# Swapping side chains on a minibinder for a tail fiber assembly protein

The target is a tail fiber assembly protein from a termite gut metagenome, possibly a single domain of it. The site centers on a helix where glutamates surround a small nonpolar patch. A binder has to cover that patch while leaving the nearby carboxylates either paired or exposed to water, since burying an unpartnered charge is costly.

Target sequence: MKRVQGTEGFAPIECINPQTNKWAARWAEESNEGKTDEDGKPLSGVSYMEETFDHEPTWNEVSERVTEARKEQYQLRSDGLYISVQKYRARDQAEKADNAEAEWLEELQAIELEYPKP

Starting design: SRRRRRREARRLLRELFRAVRREGSQSAANTAIRSHRLIRNGKRYDEAERLLREALRPAAERAAQ

Folding the sequences together gives this model.
Amino acid sequence: MKRVQGTEGFAPIECINPQTNKWAARWAEESNEGKTDEDGKPLSGVSYMEETFDHEPTWNEVSERVTEARKEQYQLRSDGLYISVQKYRARDQAEKADNAEAEWLEELQAIELEYPKP
Amino acid sequence: SRRRRRREARRLLRELFRAVRREGSQSAANTAIRSHRLIRNGKRYDEAERLLREALRPAAERAAQ
């Protein structure tokens, strides 16, 4: 799943390919008002999170996909920092432990914002 | 110094995270995500600080400029 660009009034649940029964769920809309692209041109429309399914999804299924995506990100980005906190505290390296803990919490908060629940 | 700029940028980032939790602004959330990536991946602390300070300014204060 990822944040994509779209138009205002987008369909939250849409069949995007009836031949393959491919469906999209879209949530966490954000207006592009006041934003510009890399060339300085005004962006129009909106952005939103989008995930695809091989069936018409429920919002509970979308929420489960977000949970799974967050778990993958925790493993890649934050769990090693948590282990470092435990290691530094066990070795009485309080300053390094506190810094690792702050980094760990920052990664957790970033992940939860990057992967918002519907 | 570079270490001091990193600490200041991270302090502002944590403040913006707290504001996002209170107010639920998606725009502020995306600024926080961008700033986090600038700090973590690019070490562009001055750019991150600039974005964070703008995002944390009250609307009335911004209008007064």

All structures and binding outcomes here come from computational prediction, and none from laboratory measurement.

The starting design is a 65-residue, three-helix minibinder. From helix 1, its R6 forms a salt bridge with target E103, its R10 and R14 pair with target E106, and R10 also hydrogen-bonds to target N99. Binder F17 rests on target E106, Q109, A110 and L113, and binder V20, A29 and I33 gather around that same leucine. From helix 2, binder H36 and R40 engage target E107, binder R37 pairs with target E114, and binder Q26 and N30 reach the target's loop residue E30.

Every swap is in the binder, and each variant is built on and compared with the running best, initially the starting design.

## N30R and H36R

With N30R and H36R in helix 2, predicted affinity decreases. Binder N30 hydrogen-bonds to target E30, while binder H36 hydrogen-bonds to target E107 and lies against A110. Arginine could in principle pair with either glutamate, yet the variant has no reliable placement on the target. The longer side chains may fit poorly despite their complementary charge.

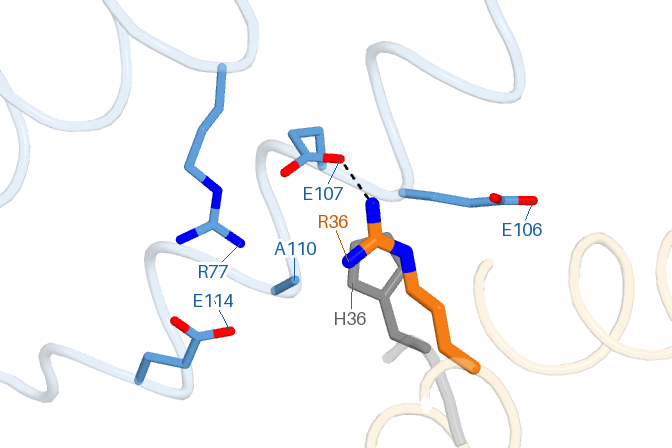
H36R among target R77, E106, E107, A110 and E114, with the old side chain gray, the new one orange and target residues blue. Dashes in these pictures mark polar contacts in a single prediction; only those that persist from model to model count as bonds in the text.

## V20M, R21H and A32M

The combination of V20M, R21H and A32M scores far below the running best. Beforehand, binder V20 sits against target L113, binder A32 grazes it, and binder R21 brushes target Q109. Afterward the model cannot settle on a complex. The methionines might crowd the space around the leucine, though no swap is tested alone.

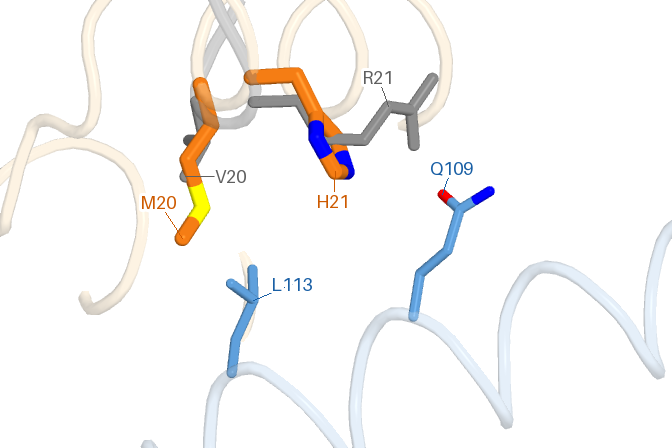
R21H and V20M near target Q109 and L113, with the variant overlaid on the earlier pose.

## R2E, S35A and E49A

R2E, S35A and E49A, one in each helix, are together expected to reduce affinity. None of the original residues holds a lasting contact with the target, yet the binding geometry becomes uncertain. The contacts do not explain this result.

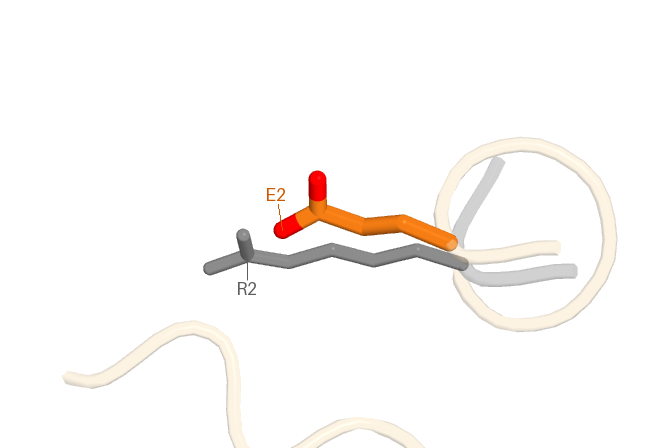
R2E overlaid on the earlier pose, with no target residue close enough to draw.

## R6H and H36R

Pairing R6H with H36R is predicted to be severely damaging, and no dependable complex emerges. Histidine is shorter than arginine and mostly neutral, so it is unlikely to preserve binder R6's salt bridge with target E103. H36R again replaces a partner of target E107 and A110. It is now common to two lower-scoring variants, which makes it suspect without isolating it.

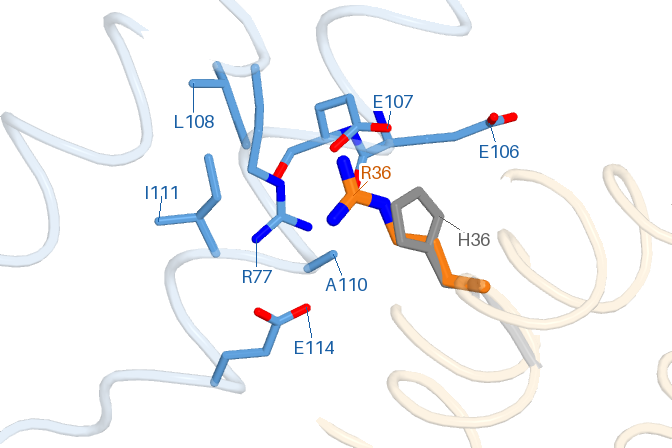
H36R overlaid on the earlier pose, near target R77, E106, E107, A110 and E114.

## R7N and S35G

The variant with R7N in helix 1 and S35G in helix 2 scores above the starting design. Neither position contacts the target consistently, before or after. Elsewhere, binder Q26 gains a contact with target R3, which may reflect a small shift in how the helices sit. Both swaps enter the running best.

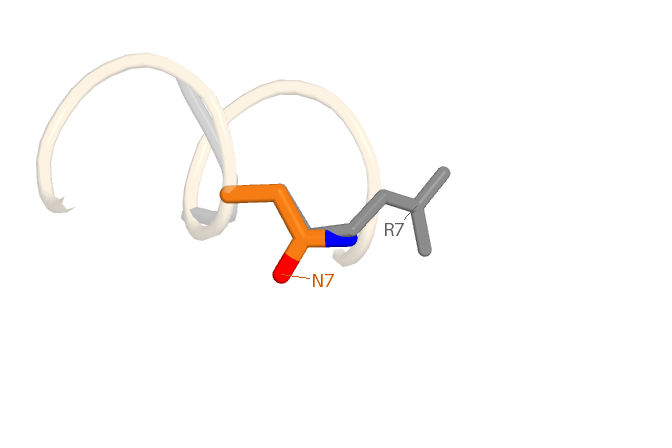
R7N, with no target residue within drawing range.

## R10K and R21T

R10K and R21T in helix 1 bring a large decrease in predicted affinity, and the placement becomes unreliable. Binder R10 links target N99 and E106, whereas binder R21 only skims target Q109. Lysine keeps the charge but lacks the broad guanidinium group that can serve several acceptors at once, making R10K the likelier cause.

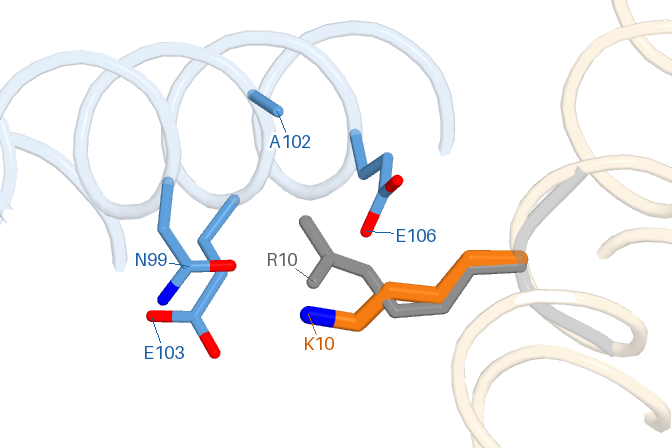
R10K overlaid on the earlier pose, beside target N99, A102, E103 and E106.

## R6K and F17D

R6K together with F17D is expected to reduce affinity sharply, leaving no trustworthy pose. Lysine might still reach binder R6's partner, target E103. Aspartate, however, replaces the ring covering target Q109, A110 and L113 with a negative charge near target E106. Lost nonpolar burial and repulsion are both plausible contributors.

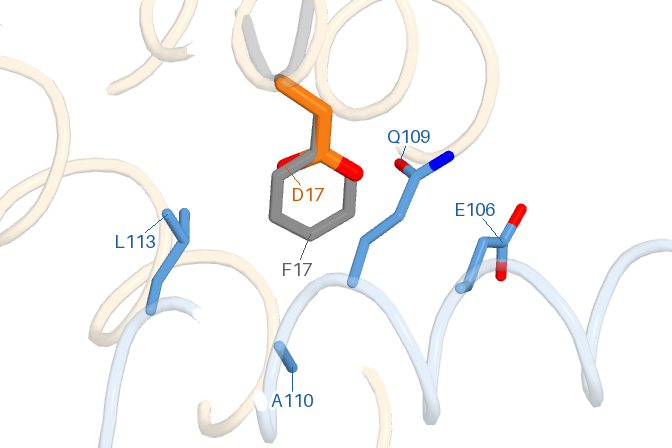
F17D overlaid on the earlier pose, facing target E106, Q109, A110 and L113.

## A29G and N30Q

With A29G and N30Q in helix 2, the design scores below the running best. Losing its methyl group leaves binder position 29 only grazing target L113. The longer glutamine at binder position 30 gives up the hydrogen bond to target E30 and leans on target R3, which binder Q26 no longer touches. Either loss could matter, as could glycine's flexibility.

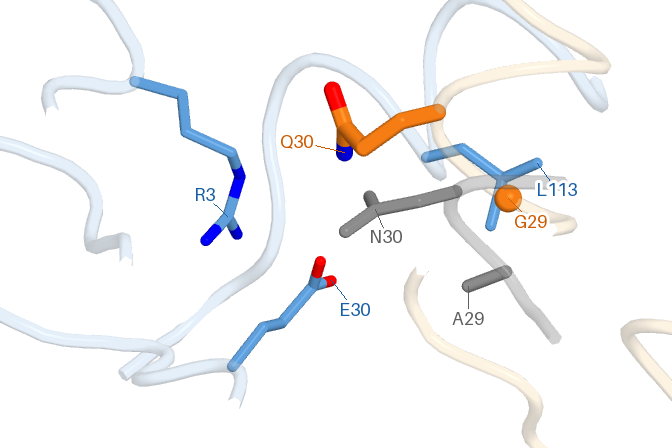
N30Q and A29G with target R3, E30 and L113.

## F17V and R21L

For F17V plus R21L, predicted affinity decreases. Of the phenylalanine's partners, valine keeps only target Q109, and the new leucine makes no persistent contact. Binder R14 also loses its salt bridge to target E106, and binder V20 and A29 come off target L113. This suggests that position 17 needs size as well as nonpolar character to seat its neighbors.

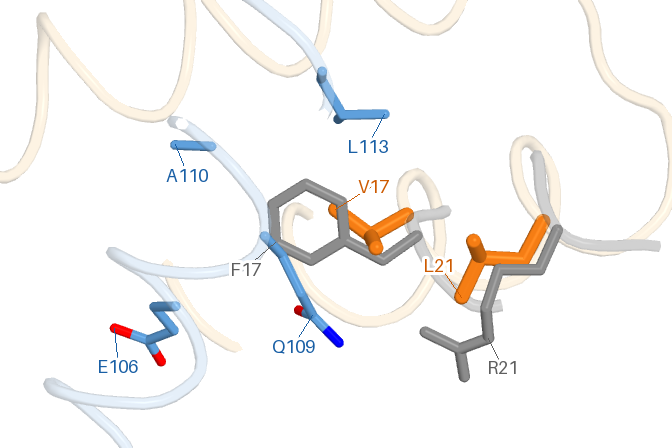
F17V and R21L opposite target E106, Q109, A110 and L113.

## R37Y

R37Y alone, in helix 2, is predicted to be damaging. The arginine's salt bridge with target E114 disappears, and tyrosine finds no stable contact in its place. Binder Q26 also leaves target R3. Since this swap is isolated, it is direct evidence that the model prefers arginine here, probably for its charge pairing.

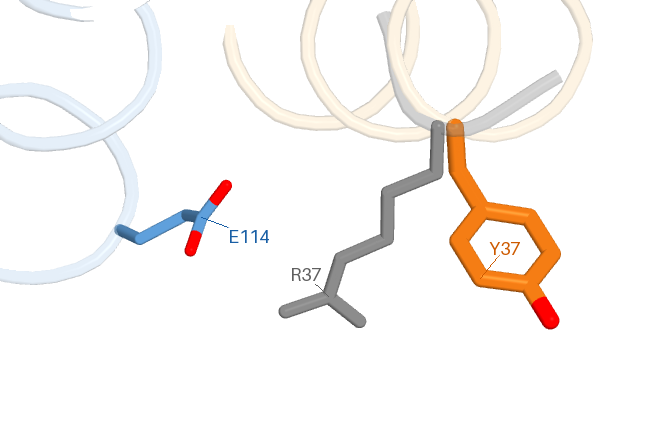
R37Y beside target E114.

## R14K, S27R and A32L

The variant carrying R14K, S27R and A32L scores well below the running best and cannot be placed with confidence. Binder R14 pairs with target E106, while binder S27 and A32 lightly touch target E30 and L113, respectively. Lysine may pair less well, or the bulkier helix 2 residues may obstruct the approach.

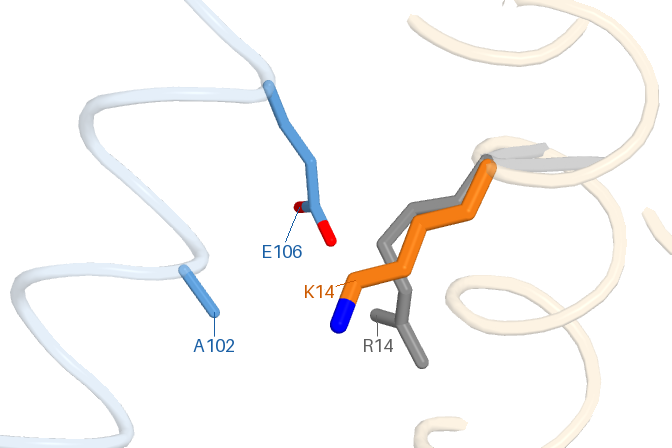
R14K overlaid on the earlier pose, near target A102 and E106.

## G42L

G42L, in helix 2, is expected to enhance affinity. Neither glycine nor leucine engages the target, and binder Q26 loses its contact with target R3, so that contact is evidently dispensable. Leucine favors helices more than glycine does and may steady the binder's fold. G42L is carried forward.

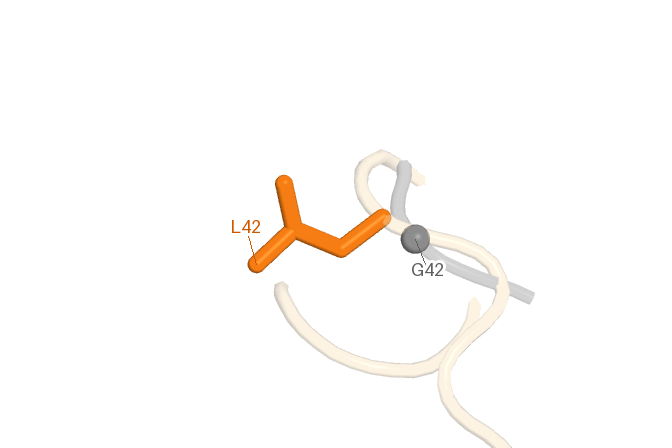
G42L, with no target residue near enough to show.

## L16M and A59V

With L16M in helix 1 and A59V in helix 3, predicted affinity increases. Both positions remain free of regular target contacts, so the interface offers no explanation. Altered packing within the binder is one possibility. The pair joins the running best.

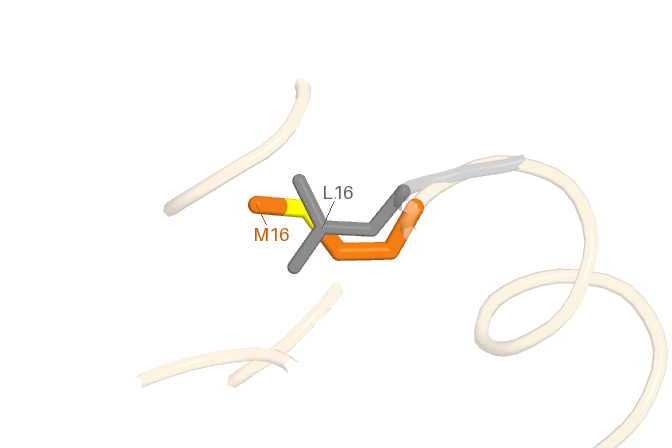
L16M, with no target residue in range.

## H36Y and R40Y

H36Y and R40Y in helix 2 are jointly predicted to be highly damaging, with the pose left unresolved. In the running best, binder H36 contacts target E107 and A110, and binder R40 bridges to target E103 and E107. Neutral tyrosine cannot replace those salt bridges, and rings on neighboring turns may also crowd each other.

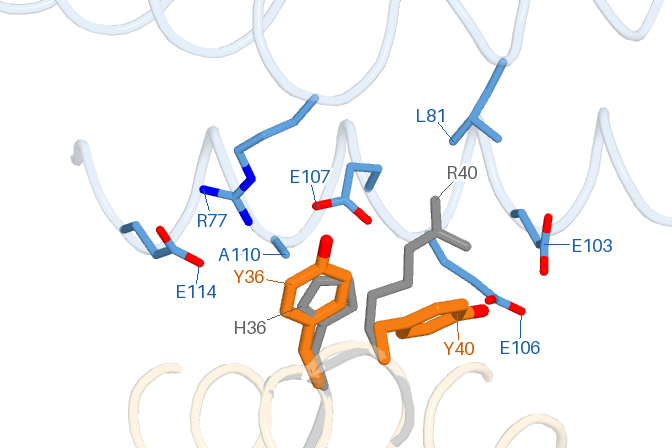
H36Y and R40Y overlaid on the earlier pose, near target R77, E103, E106, E107 and A110.

## R10L and V20T

R10L with V20T scores far below the running best, and no convincing complex forms in the model. Leucine cannot reproduce binder R10's polar bonds to target N99 and E106. Threonine resembles valine in shape but brings a hydroxyl to the contact with target L113. Each swap appears mismatched to its surroundings.

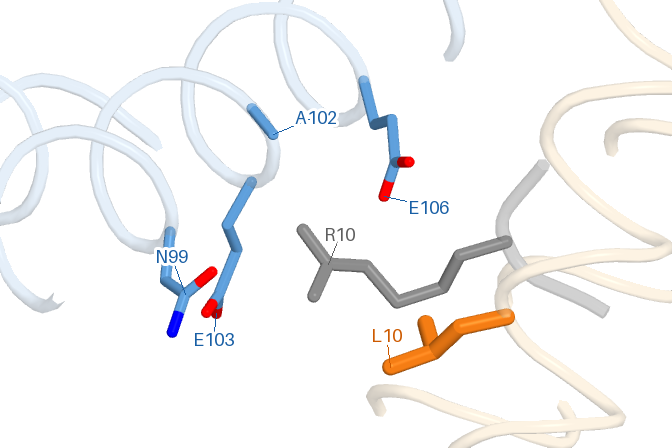
R10L among target N99, A102, E103 and E106.

## R10A and H36N

Under R10A and H36N, predicted affinity decreases steeply and the binder has no well-defined position. Alanine cannot reach target N99 or E106. Asparagine might still hydrogen-bond to target E107 but offers less surface to target A110. Every replacement of binder R10 has accompanied a large drop, although always alongside another swap.

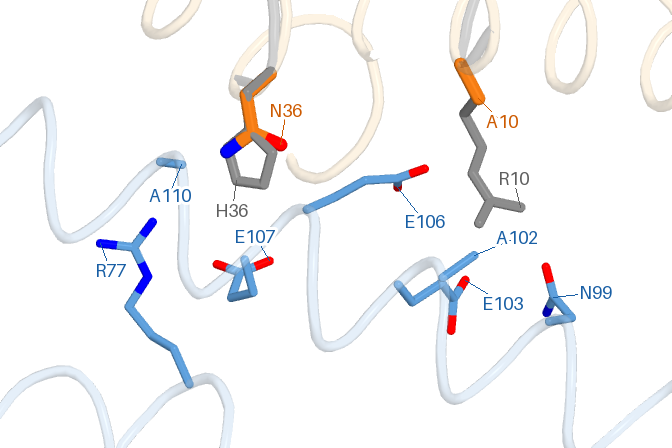
H36N and R10A overlaid on the earlier pose, with target N99, E103, E106, E107 and A110.

## R2E, R3E and H36F

R2E and R3E in helix 1, combined with H36F, are predicted to be advantageous. Phenylalanine trades the histidine's hydrogen bond to target E107 for packing across target E106, E107 and A110. Binder R40 shifts from target E103 to E106 while keeping E107, and binder Q26 and S27 settle against target E29 and E30, respectively. Neither new glutamate holds a target contact, and binder R3's salt bridge to target E95 is gone.

The ring plausibly helps by covering the alanine and the glutamates' nonpolar stems, but the credit cannot be separated from the charge reversals. All three swaps are kept, including R2E, which earlier appeared in a lower-scoring combination.

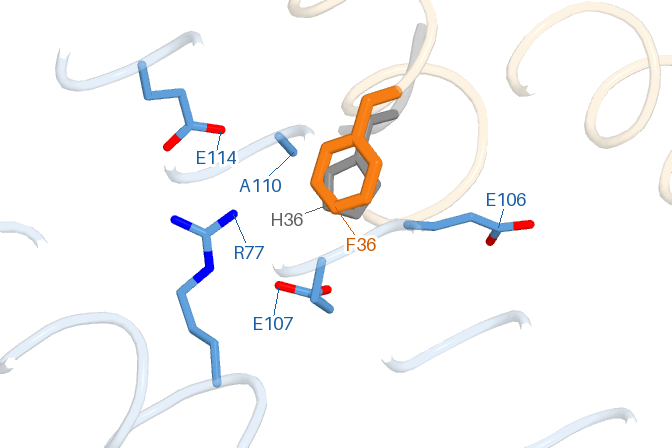
H36F with target R77, E106, E107, A110 and E114.

## F17S and R21Y

F17S and R21Y are expected to reduce affinity greatly, and the binder adopts a different pose. Binder position 17 leaves target E106, Q109, A110 and L113, with serine instead hydrogen-bonding to target E101 and touching W104. Tyrosine at binder position 21 lies against target D79 and Y82. These new contacts apparently do not compensate for leaving the original patch.

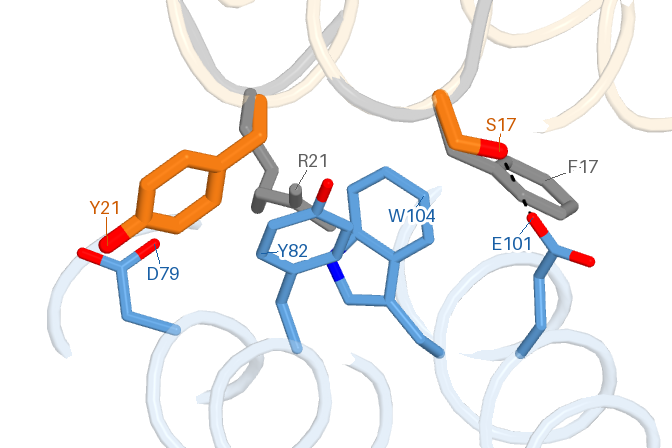
F17S and R21Y near target D79, Y82, E101 and W104, with the old binder overlaid on the new pose.

## R21N, R37Y and R40N

The set R21N, R37Y and R40N scores far below the running best and yields no credible pose. It removes binder R37's charge pairing with target E114 and binder R40's with target E106 and E107, along with binder R21's glancing contact at target Q109. The larger drop than for R37Y alone is consistent with R40 mattering too, though the background also differs.

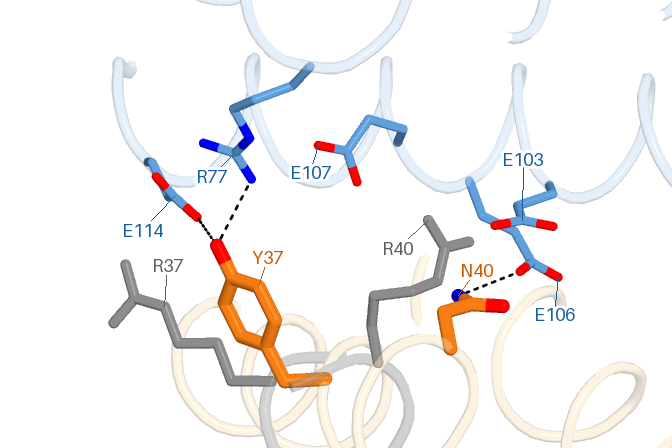
R40N and R37Y near target R77, E103, E106, E107 and E114.

## The final design

The overall best carries R2E, R3E, R7N, L16M, S35G, H36F, G42L and A59V. Its predicted affinity is far above that of the start, and its interface is modelled with confidence.

Final design: SEERRRNEARRLLREMFRAVRREGSQSAANTAIRGFRLIRNLKRYDEAERLLREALRPVAERAAQ

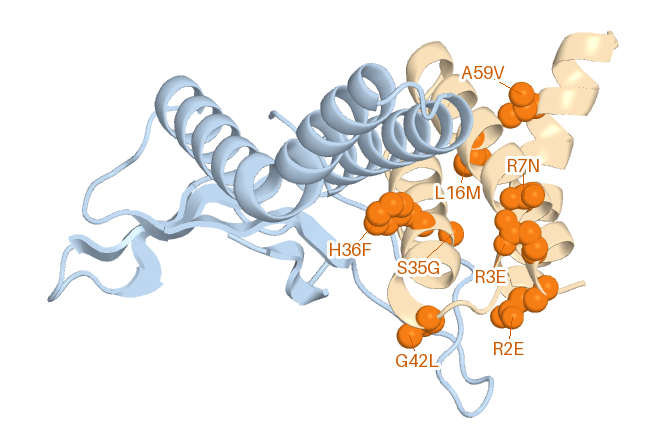
The final complex, with the target pale blue, the binder pale orange and side chains that differ from the start as orange spheres.

## What this target wants from a binder

The predictions favor a nonpolar center over target A110 and L113. Binder position 17 appears to need a large ring, supported by V20, A29 and I33 around the leucine. Phenylalanine at binder position 36 extends that cover in the best design.

Around this center, they favor arginines facing the target's glutamates: binder R6 to E103, R10 to E106 and N99, R14 to E106, R37 to E114, and R40 to E106 and E107. Only R37 is tested alone. At the edge, binder N30 supplies a short amide for target E30, flanked by binder Q26 and S27.

The predictions argue against shrinking position 17, neutralizing the interface arginines or assuming lysine can replace them. Variants with added bulk at position 32 or arginine at 36 also score lower, though always in combination. Positions away from the interface are worth exploring, since most retained swaps make no steady contact with the target.